The target is a PadR family transcriptional regulator from Actinomycetes.

Target sequence: MDQDRRGQWLRGVLAPCVLALVAERESYGYELAQSLDAAGLGPIQGGTLYPVLLRLQRFGLVTASWRDGTAGPARKYYRITAAGRETLRHATADWQEFSAGVASILREGR

Starting minibinder sequence: DKLLKKLKKIFIKAANALIKLDDEPKIDLKAFTKNFDIMEKAFFDLKKWFAKKSKEKGDPKILEDFLNSDMFGFYMFIKKAHKELLKEDAENN

A model of the two together, with the target as the first chain:
């Protein structure tokens, strides 16, 4: 995939993707980046991911806590809130409608 | 080990102060800079600690884990935010 196109598209969808991953389980930034990469949306740099996580926290869609491991770096774990689950449900439905529209137009290359 | 725990505590305390300052309607740039300098010093001491530990153990994953950690990502984000605040202050005065 073209890297400029990838970046443009990610700006529109990264927040709901991150929210969905946190909804599956409590997660930390490195783990989220790995999950995004495995889904074919990576590599995701920290400069891209952390503004999204902080925005989700600011809007009350996730809560976070620092955990100090015994031998490694401290990690900031994110847990989805009830408001986050509601937002995710709406974003998922919205994406299904939006992506169907895009796919309809792109199918023929017009 | 004891140094690592101390450095992580310093970083986290400064990081939380920066988050709280960033949420204020008007950002106290003096307080922000003070906490950023504290966090930055702790960040580089942590990087040095993990680099040294990686070399001692012959295990490059130790430093790699730090360079992919939330501490690293947060530092890079806040560093950029601090630069923008300094630029805005210079332009408005």
């Amino acid at each position: 995939m073209d890297q400029d196109r990838r970046g443009q598209w990610l700006r529109g969808v990264l927040a709901p993707c991150v929210l969905a991953l946190v909804a599956e389980r409590e997660s930390y930034g490195y783990e989220l980046a790995q999950s995004l990469d495995a889904a074919g949306l990576g590599p995701i740099q920290g400069g891209t991911l952390y503004p999204v996580l902080l925005r989700l926290q600011r809007f009350g869609l996730v809560t976070a806590s620092w955990r100090d491991g015994t031998a490694g770096p401290a990690r900031k774990y994110y847990r989805i809130t009830a408001a986050g689950r509601e937002t995710l449900r709406h974003a998922t439905a919205d994406w299904q409608e939006f992506s169907a529209g895009v796919a309809s137009i792109l199918r023929e290359g017009r | 080990d004891k140094l690592l725990k101390k450095l992580k505590k310093i970083f986290i305390k400064a990081a939380n102060a920066l988050i709280k300052l960033d949420d204020e309607p008007k950002i106290d740039l003096k307080a922000f800079t003070k906490n950023f300098d504290i966090m930055e010093k702790a960040f580089f001491d942590l990087k040095k600690w993990f680099a040294k530990k990686s070399k001692e153990k012959g295990d490059p994953k130790i430093l790699e884990d730090f360079l992919n950690s939330d501490m690293f990502g947060f530092y890079m984000f806040i560093k950029k935010a601090h630069k923008e605040l300094l630029k805005e202050d210079a332009e408005n005065n």

All structures and outcomes here are computed predictions, and none has been confirmed by experiment.

## M71W

The binder's Met71, in helix 4, rests against the target's loop residues Pro73 and Ala74. Is the M71W mutant predicted to bind more or less tightly than its parent, the best design so far?

Less tightly. The mutant has no reliable modelled placement on the target, so we can only suspect that tryptophan is too bulky here.

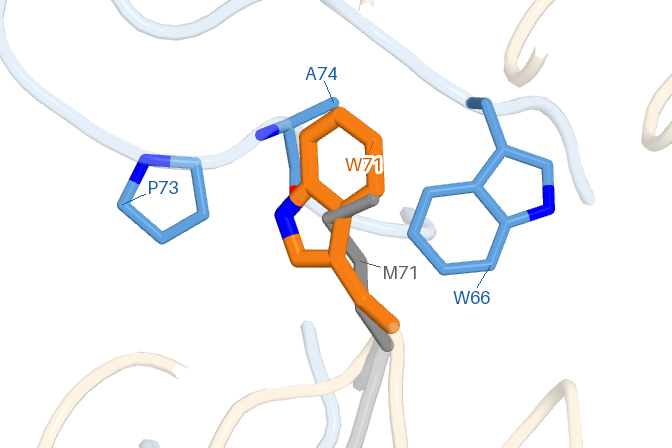
M71W beside target Trp66, Pro73 and Ala74, with the old side chain in gray, the new one in orange and target residues in blue. The close-ups each come from a single predicted structure, whose polar contacts are dashed; the description keeps to bonds found in a majority of the models.

## K8R/M71W

Binder Lys8 forms a salt bridge with target Asp68 and hydrogen bonds to the backbone of Gly69 and Gly72. Like binder Met71, it also touches target Pro73 and Ala74. True or false: K8R/M71W strengthens predicted binding.

False; predicted binding weakens, and the binder's position is uncertain. Arginine does not rescue M71W, though its own effect cannot be separated out.

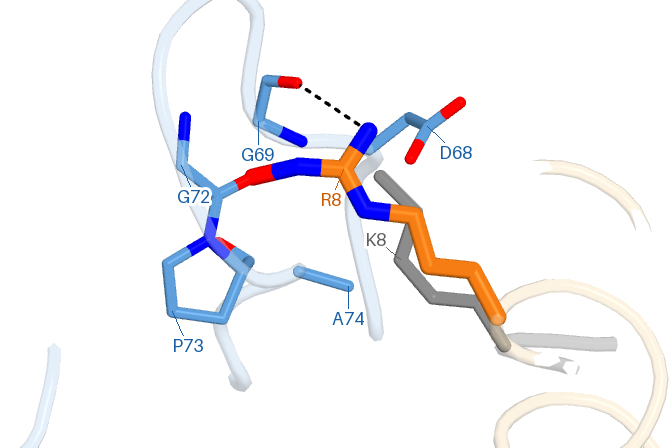
K8R with target Asp68, Gly69, Gly72, Pro73 and Ala74.

## F66M

Consider F66M, which replaces a ring in the binder's helix 3 that lies against target Pro73. Does it raise, lower or preserve computed affinity?

It lowers it, leaving no trustworthy bound structure. Aromatic rings pair well with proline, and flexible methionine may be a poor substitute for that flat face.

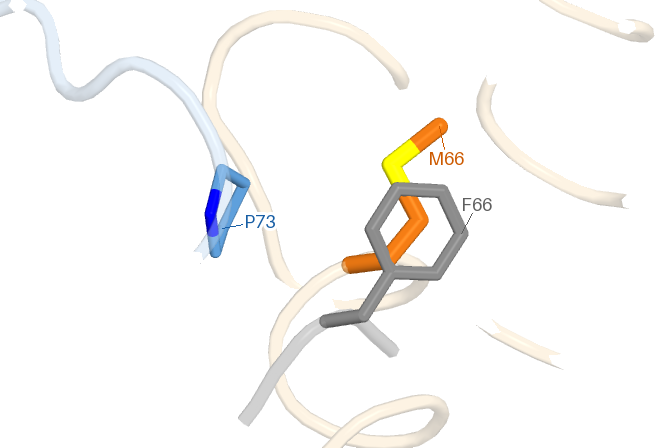
F66M next to target Pro73.

## M71Q

M71Q puts an amide where the binder's methionine meets target Pro73 and Ala74. How does modelled binding shift, if at all?

It shifts downward, and the new contacts are too uncertain to read. Glutamine is close to methionine in size, so this result and the tryptophan one suggest a spot that needs both nonpolar character and a slim shape.

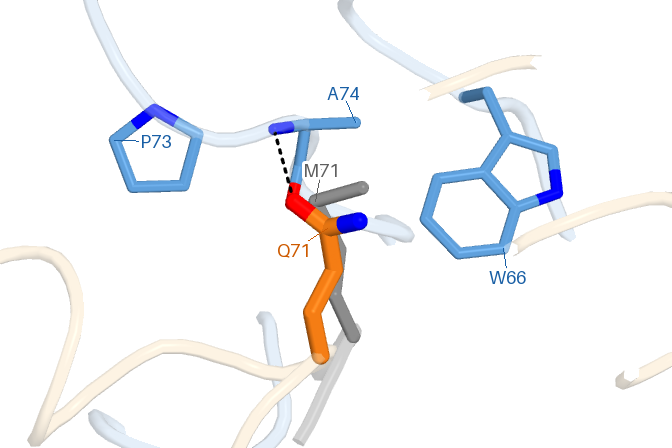
M71Q near target Trp66, Pro73 and Ala74.

## S69N/D70T

Binder Ser69 touches target Pro73. Its neighbor Asp70 hydrogen bonds to target Tyr50 and to the backbone of Gly29 and Lys76. Should we expect S69N/D70T to bind more or less tightly than the parent?

Less tightly, by prediction, with no convincing docked arrangement. Threonine probably cannot reproduce aspartate's hydrogen bonds, but either mutation could be responsible.

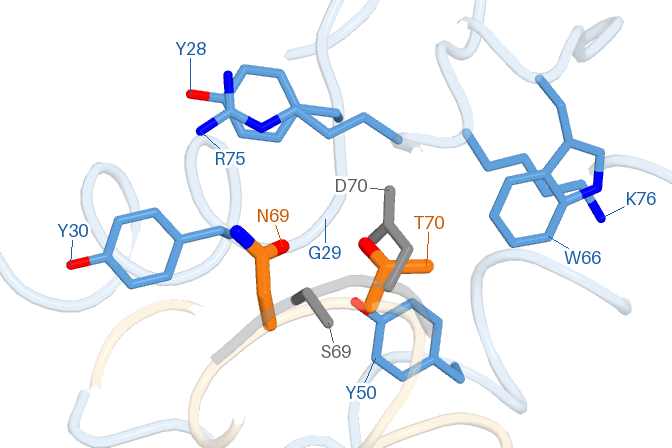
S69N/D70T laid onto the parent's pose, with target residues including Gly29, Tyr50 and Lys76.

## F74V

Phe74, in the binder's helix 4, only grazes target Tyr50 and Leu54. True or false: F74V strengthens computed binding.

True, computed binding improves greatly, and this mutant becomes the parent. Val74 settles against target Trp66, which also gains a hydrogen bond from binder Asn16. A compact side chain may let the two surfaces meet in a way the large ring prevents.

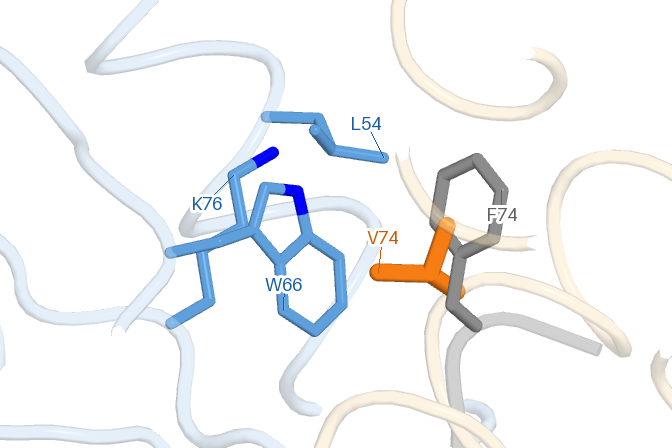
F74V among target Leu54, Trp66 and Lys76.

## F66V

Consider F66V, the same swap applied to the binder ring that covers target Pro73. Does it raise, lower or preserve predicted affinity?

It lowers it sharply. Valine hardly reaches the proline. Since methionine also falls short here, the broad aromatic surface is probably what matters.

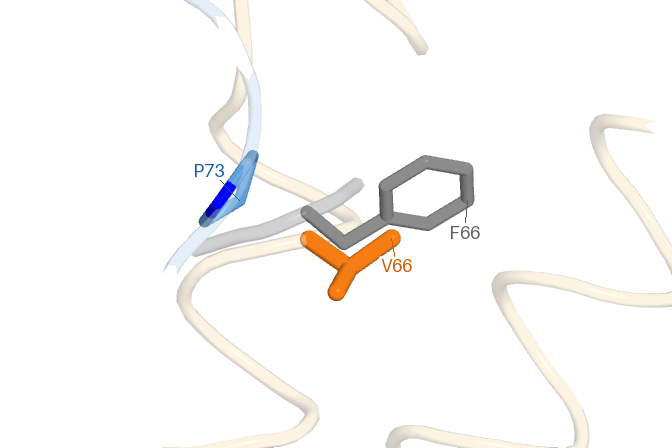
F66V beside target Pro73.

## S69N

Binder Ser69 sits in the loop before helix 4, in contact with target Pro73. Which way, if any, does modelled binding move with S69N alone?

It moves down. Asparagine still touches Pro73, so the contacts do not explain the loss.

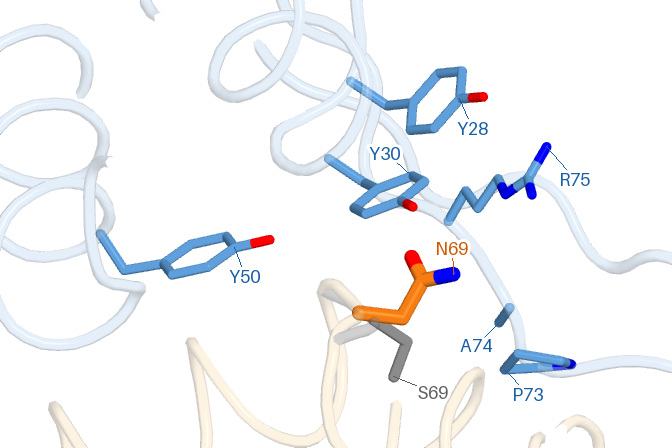
S69N with nearby target residues, including Tyr30, Pro73 and Arg75.

## F77A

Binder Phe77, in helix 4, leans on target Pro51 and Leu54. Is the F77A mutant predicted to hold the target more or less tightly than the parent?

More tightly, and F77A is carried forward alongside F74V. Alanine keeps both contacts and adds target Tyr50. Elsewhere, binder Asp70 trades target Trp66 for Tyr28, and binder Asp23 stops packing against target Arg58. The smaller side chain plausibly lets helix 4 sit more snugly on the target's helix.

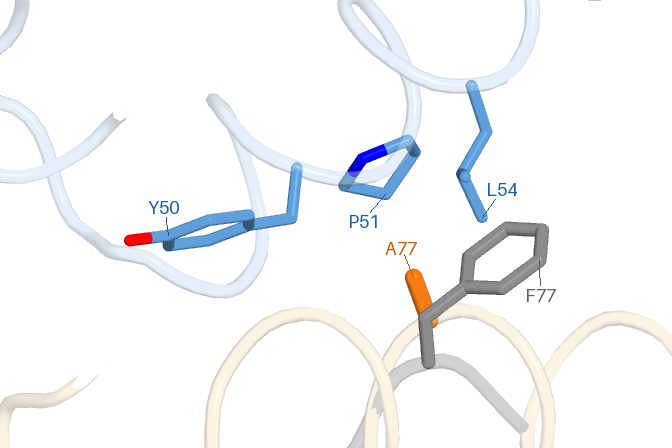
F77A facing target Tyr50, Pro51 and Leu54.

## L4Y

Near the start of helix 1, binder Leu4 contacts Ala71 in the target's loop. True or false: L4Y strengthens predicted binding.

False; it is predicted to weaken. Tyrosine keeps that contact and adds hydrogen bonds to the backbone of target Ala71 and Gly72, but binder Phe50 loses its contact with Gly72. The new bonds may not repay the cost of displacing water and disturbing nearby packing.

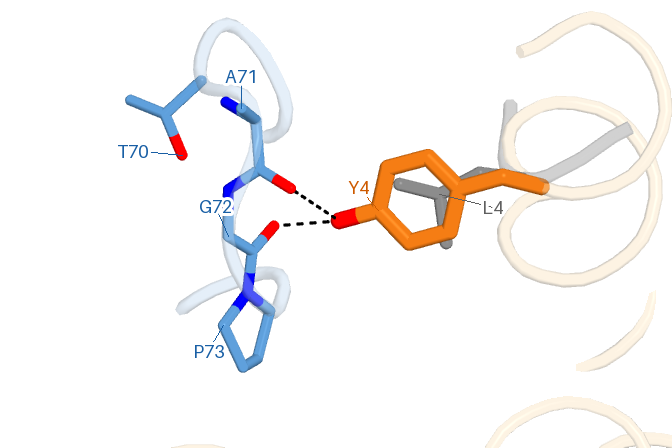
L4Y along target Thr70, Ala71, Gly72 and Pro73.

## G73K/V74L

Consider G73K/V74L in helix 4, where binder Gly73 just brushes target Tyr50 and binder Val74 rests on target Trp66. Does the pair raise, lower or preserve computed affinity?

It lowers it by a wide margin. Lys73 meets target Tyr50, and Leu74 reaches target Tyr50, Leu54, Trp66 and Lys76. However, binder Asn16 loses its hydrogen bond to Trp66, and binder Ile19 leaves Leu54. The added bulk may push the helices out of position, though neither mutation can be blamed alone.

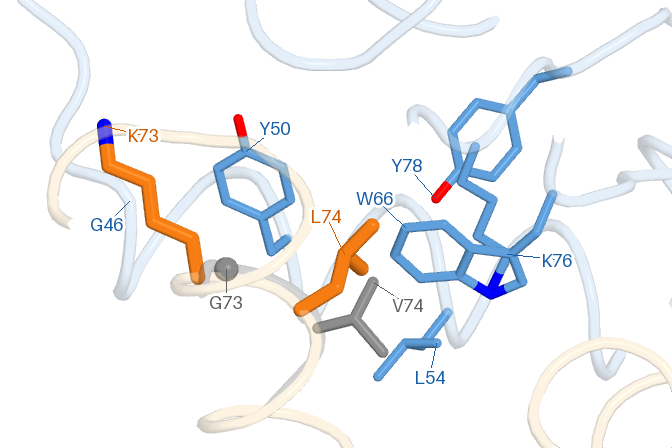
G73K/V74L with target residues including Tyr50, Leu54, Trp66 and Lys76.

## D70L

Binder Asp70 lies among target Tyr28, Tyr50, Arg75 and Lys76, hydrogen bonding to Tyr50 and the backbone of Gly29 and Lys76. How does D70L shift modelled binding, if at all?

Steeply downward, and no dependable complex emerges. Leucine has a similar branched shape, but its side chain cannot hydrogen bond, which likely leaves the target's polar groups without a partner.

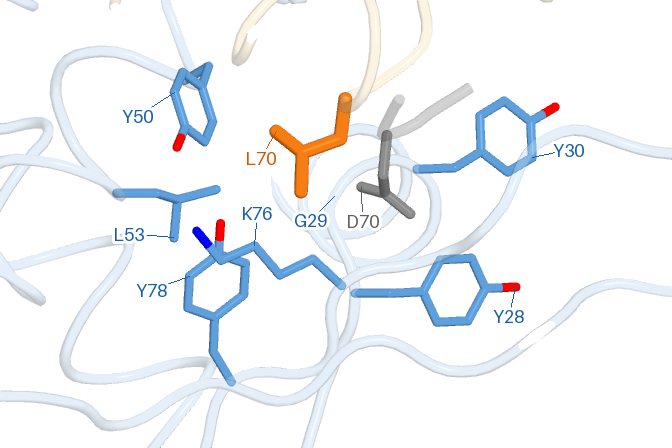
D70L amid target residues including Tyr28, Gly29, Tyr50 and Lys76.

## A15D/D22L

In the binder's helix 1, Ala15 makes no lasting contact with the target, while Asp22 forms a salt bridge with target Arg58. Is A15D/D22L expected to bind more or less tightly than the parent?

More tightly, in the prediction, so both mutations join the parent. Asp15 forms a salt bridge with target Lys76 and a hydrogen bond to target Trp66, which loses its bond to binder Asn16. Leu22 lies against Arg58, and binder Ile19 moves from target Leu54 to Gln57. The new charge pair may be better placed than the old one, but the credit belongs to the two mutations together.

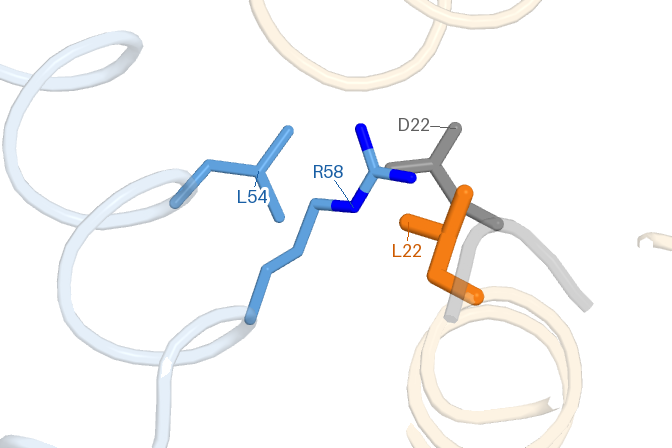
D22L near target Leu54 and Arg58.

## G73N

Binder Gly73 has only a glancing contact with target Tyr50. True or false: G73N strengthens computed binding.

False; computed binding is essentially unchanged, and the parent keeps its glycine. Asparagine makes fuller contact with Tyr50, while binder Asp70 loses its hydrogen bond to the backbone of target Gly29. The gain and loss may cancel.

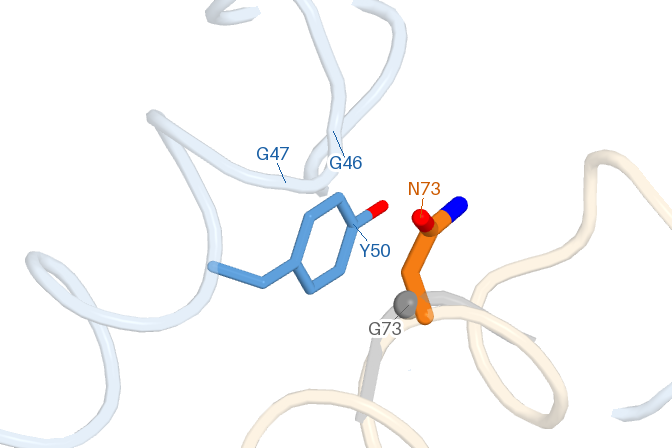
G73N beside target Gly46, Gly47 and Tyr50.

## I27V/D37N

Consider I27V/D37N. The binder's loop residue Ile27 skims target Arg58, and its Asp37, in helix 2, has no consistent target partner. Does the pair raise, lower or preserve predicted affinity?

It roughly preserves it, and neither mutation is kept. Val27 still only skims Arg58 and Asn37 finds no partner, so both positions seem peripheral enough to tolerate mild changes.

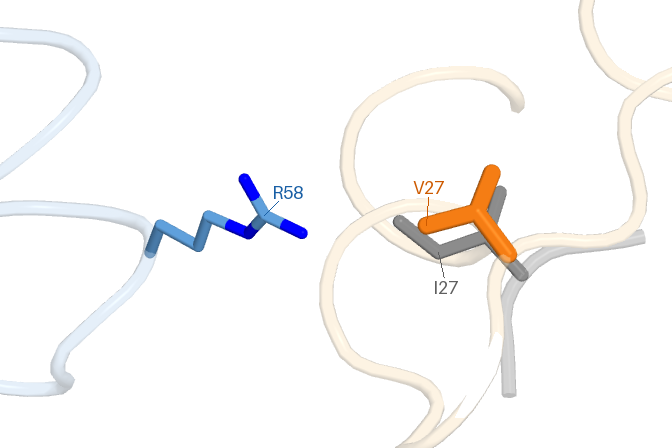
I27V near target Arg58.

## G73A/V74R

Binder Gly73 lightly touches target Tyr50, and binder Val74 now sits against both Tyr50 and Trp66. Where does modelled binding go with G73A/V74R?

It drops a long way, so the parent stays. Ala73 contacts Tyr50 and Arg74 contacts Trp66, but the arginine brings positive charge close to target Lys76. Binder Asp70 also loses its packing against target Trp66 and Lys76. Repulsion and crowding are likely causes, although alanine's share is unknown.

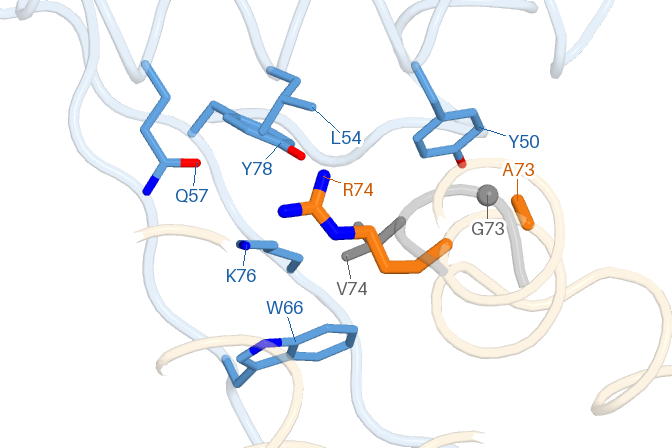
G73A/V74R with target residues including Tyr50, Trp66 and Lys76.

## What this target wants from a binder

The top-ranked design carries A15D/D22L/F74V/F77A and is predicted to bind far better than the starting sequence, with a confidently modelled interface.

Its sequence: DKLLKKLKKIFIKADNALIKLLDEPKIDLKAFTKNFDIMEKAFFDLKKWFAKKSKEKGDPKILEDFLNSDMFGVYMAIKKAHKELLKEDAENN

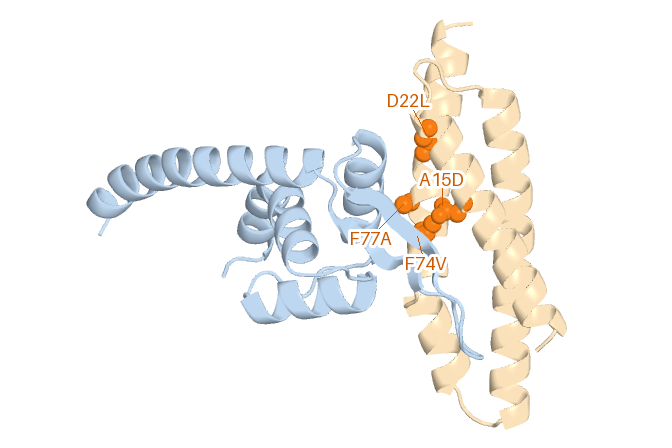
The final complex, with the target in pale blue, the binder in pale orange and side chains that differ from the start as orange spheres.

The predictions favor a close-fitting cover for the target's Pro73: an aromatic ring at binder position 66, a small serine at 69 and a slim, nonpolar methionine at 71. Binder Leu4 and Phe50 rest on the same target loop, and binder Lys8 pairs with its Asp68.

Around the target's Lys76, they favor acidic side chains that can accept hydrogen bonds. Binder Asp70 appears to be the polar anchor, bonding to target Tyr50 and the nearby backbone. Binder Asp15 engages target Trp66 and Lys76, and is favored in combination with a leucine at binder position 22 against target Arg58.

Facing target Tyr50, Pro51 and Trp66, helix 4 does best with small nonpolar residues, valine at 74 and alanine at 77, while 73 accepts glycine or asparagine. The predictions argue against bulk at 74 or 77, and probably against positive charge near target Lys76. They also disfavor removing the binder's ring at 66, making 70 nonpolar, or putting tyrosine at 4 despite its extra hydrogen bonds.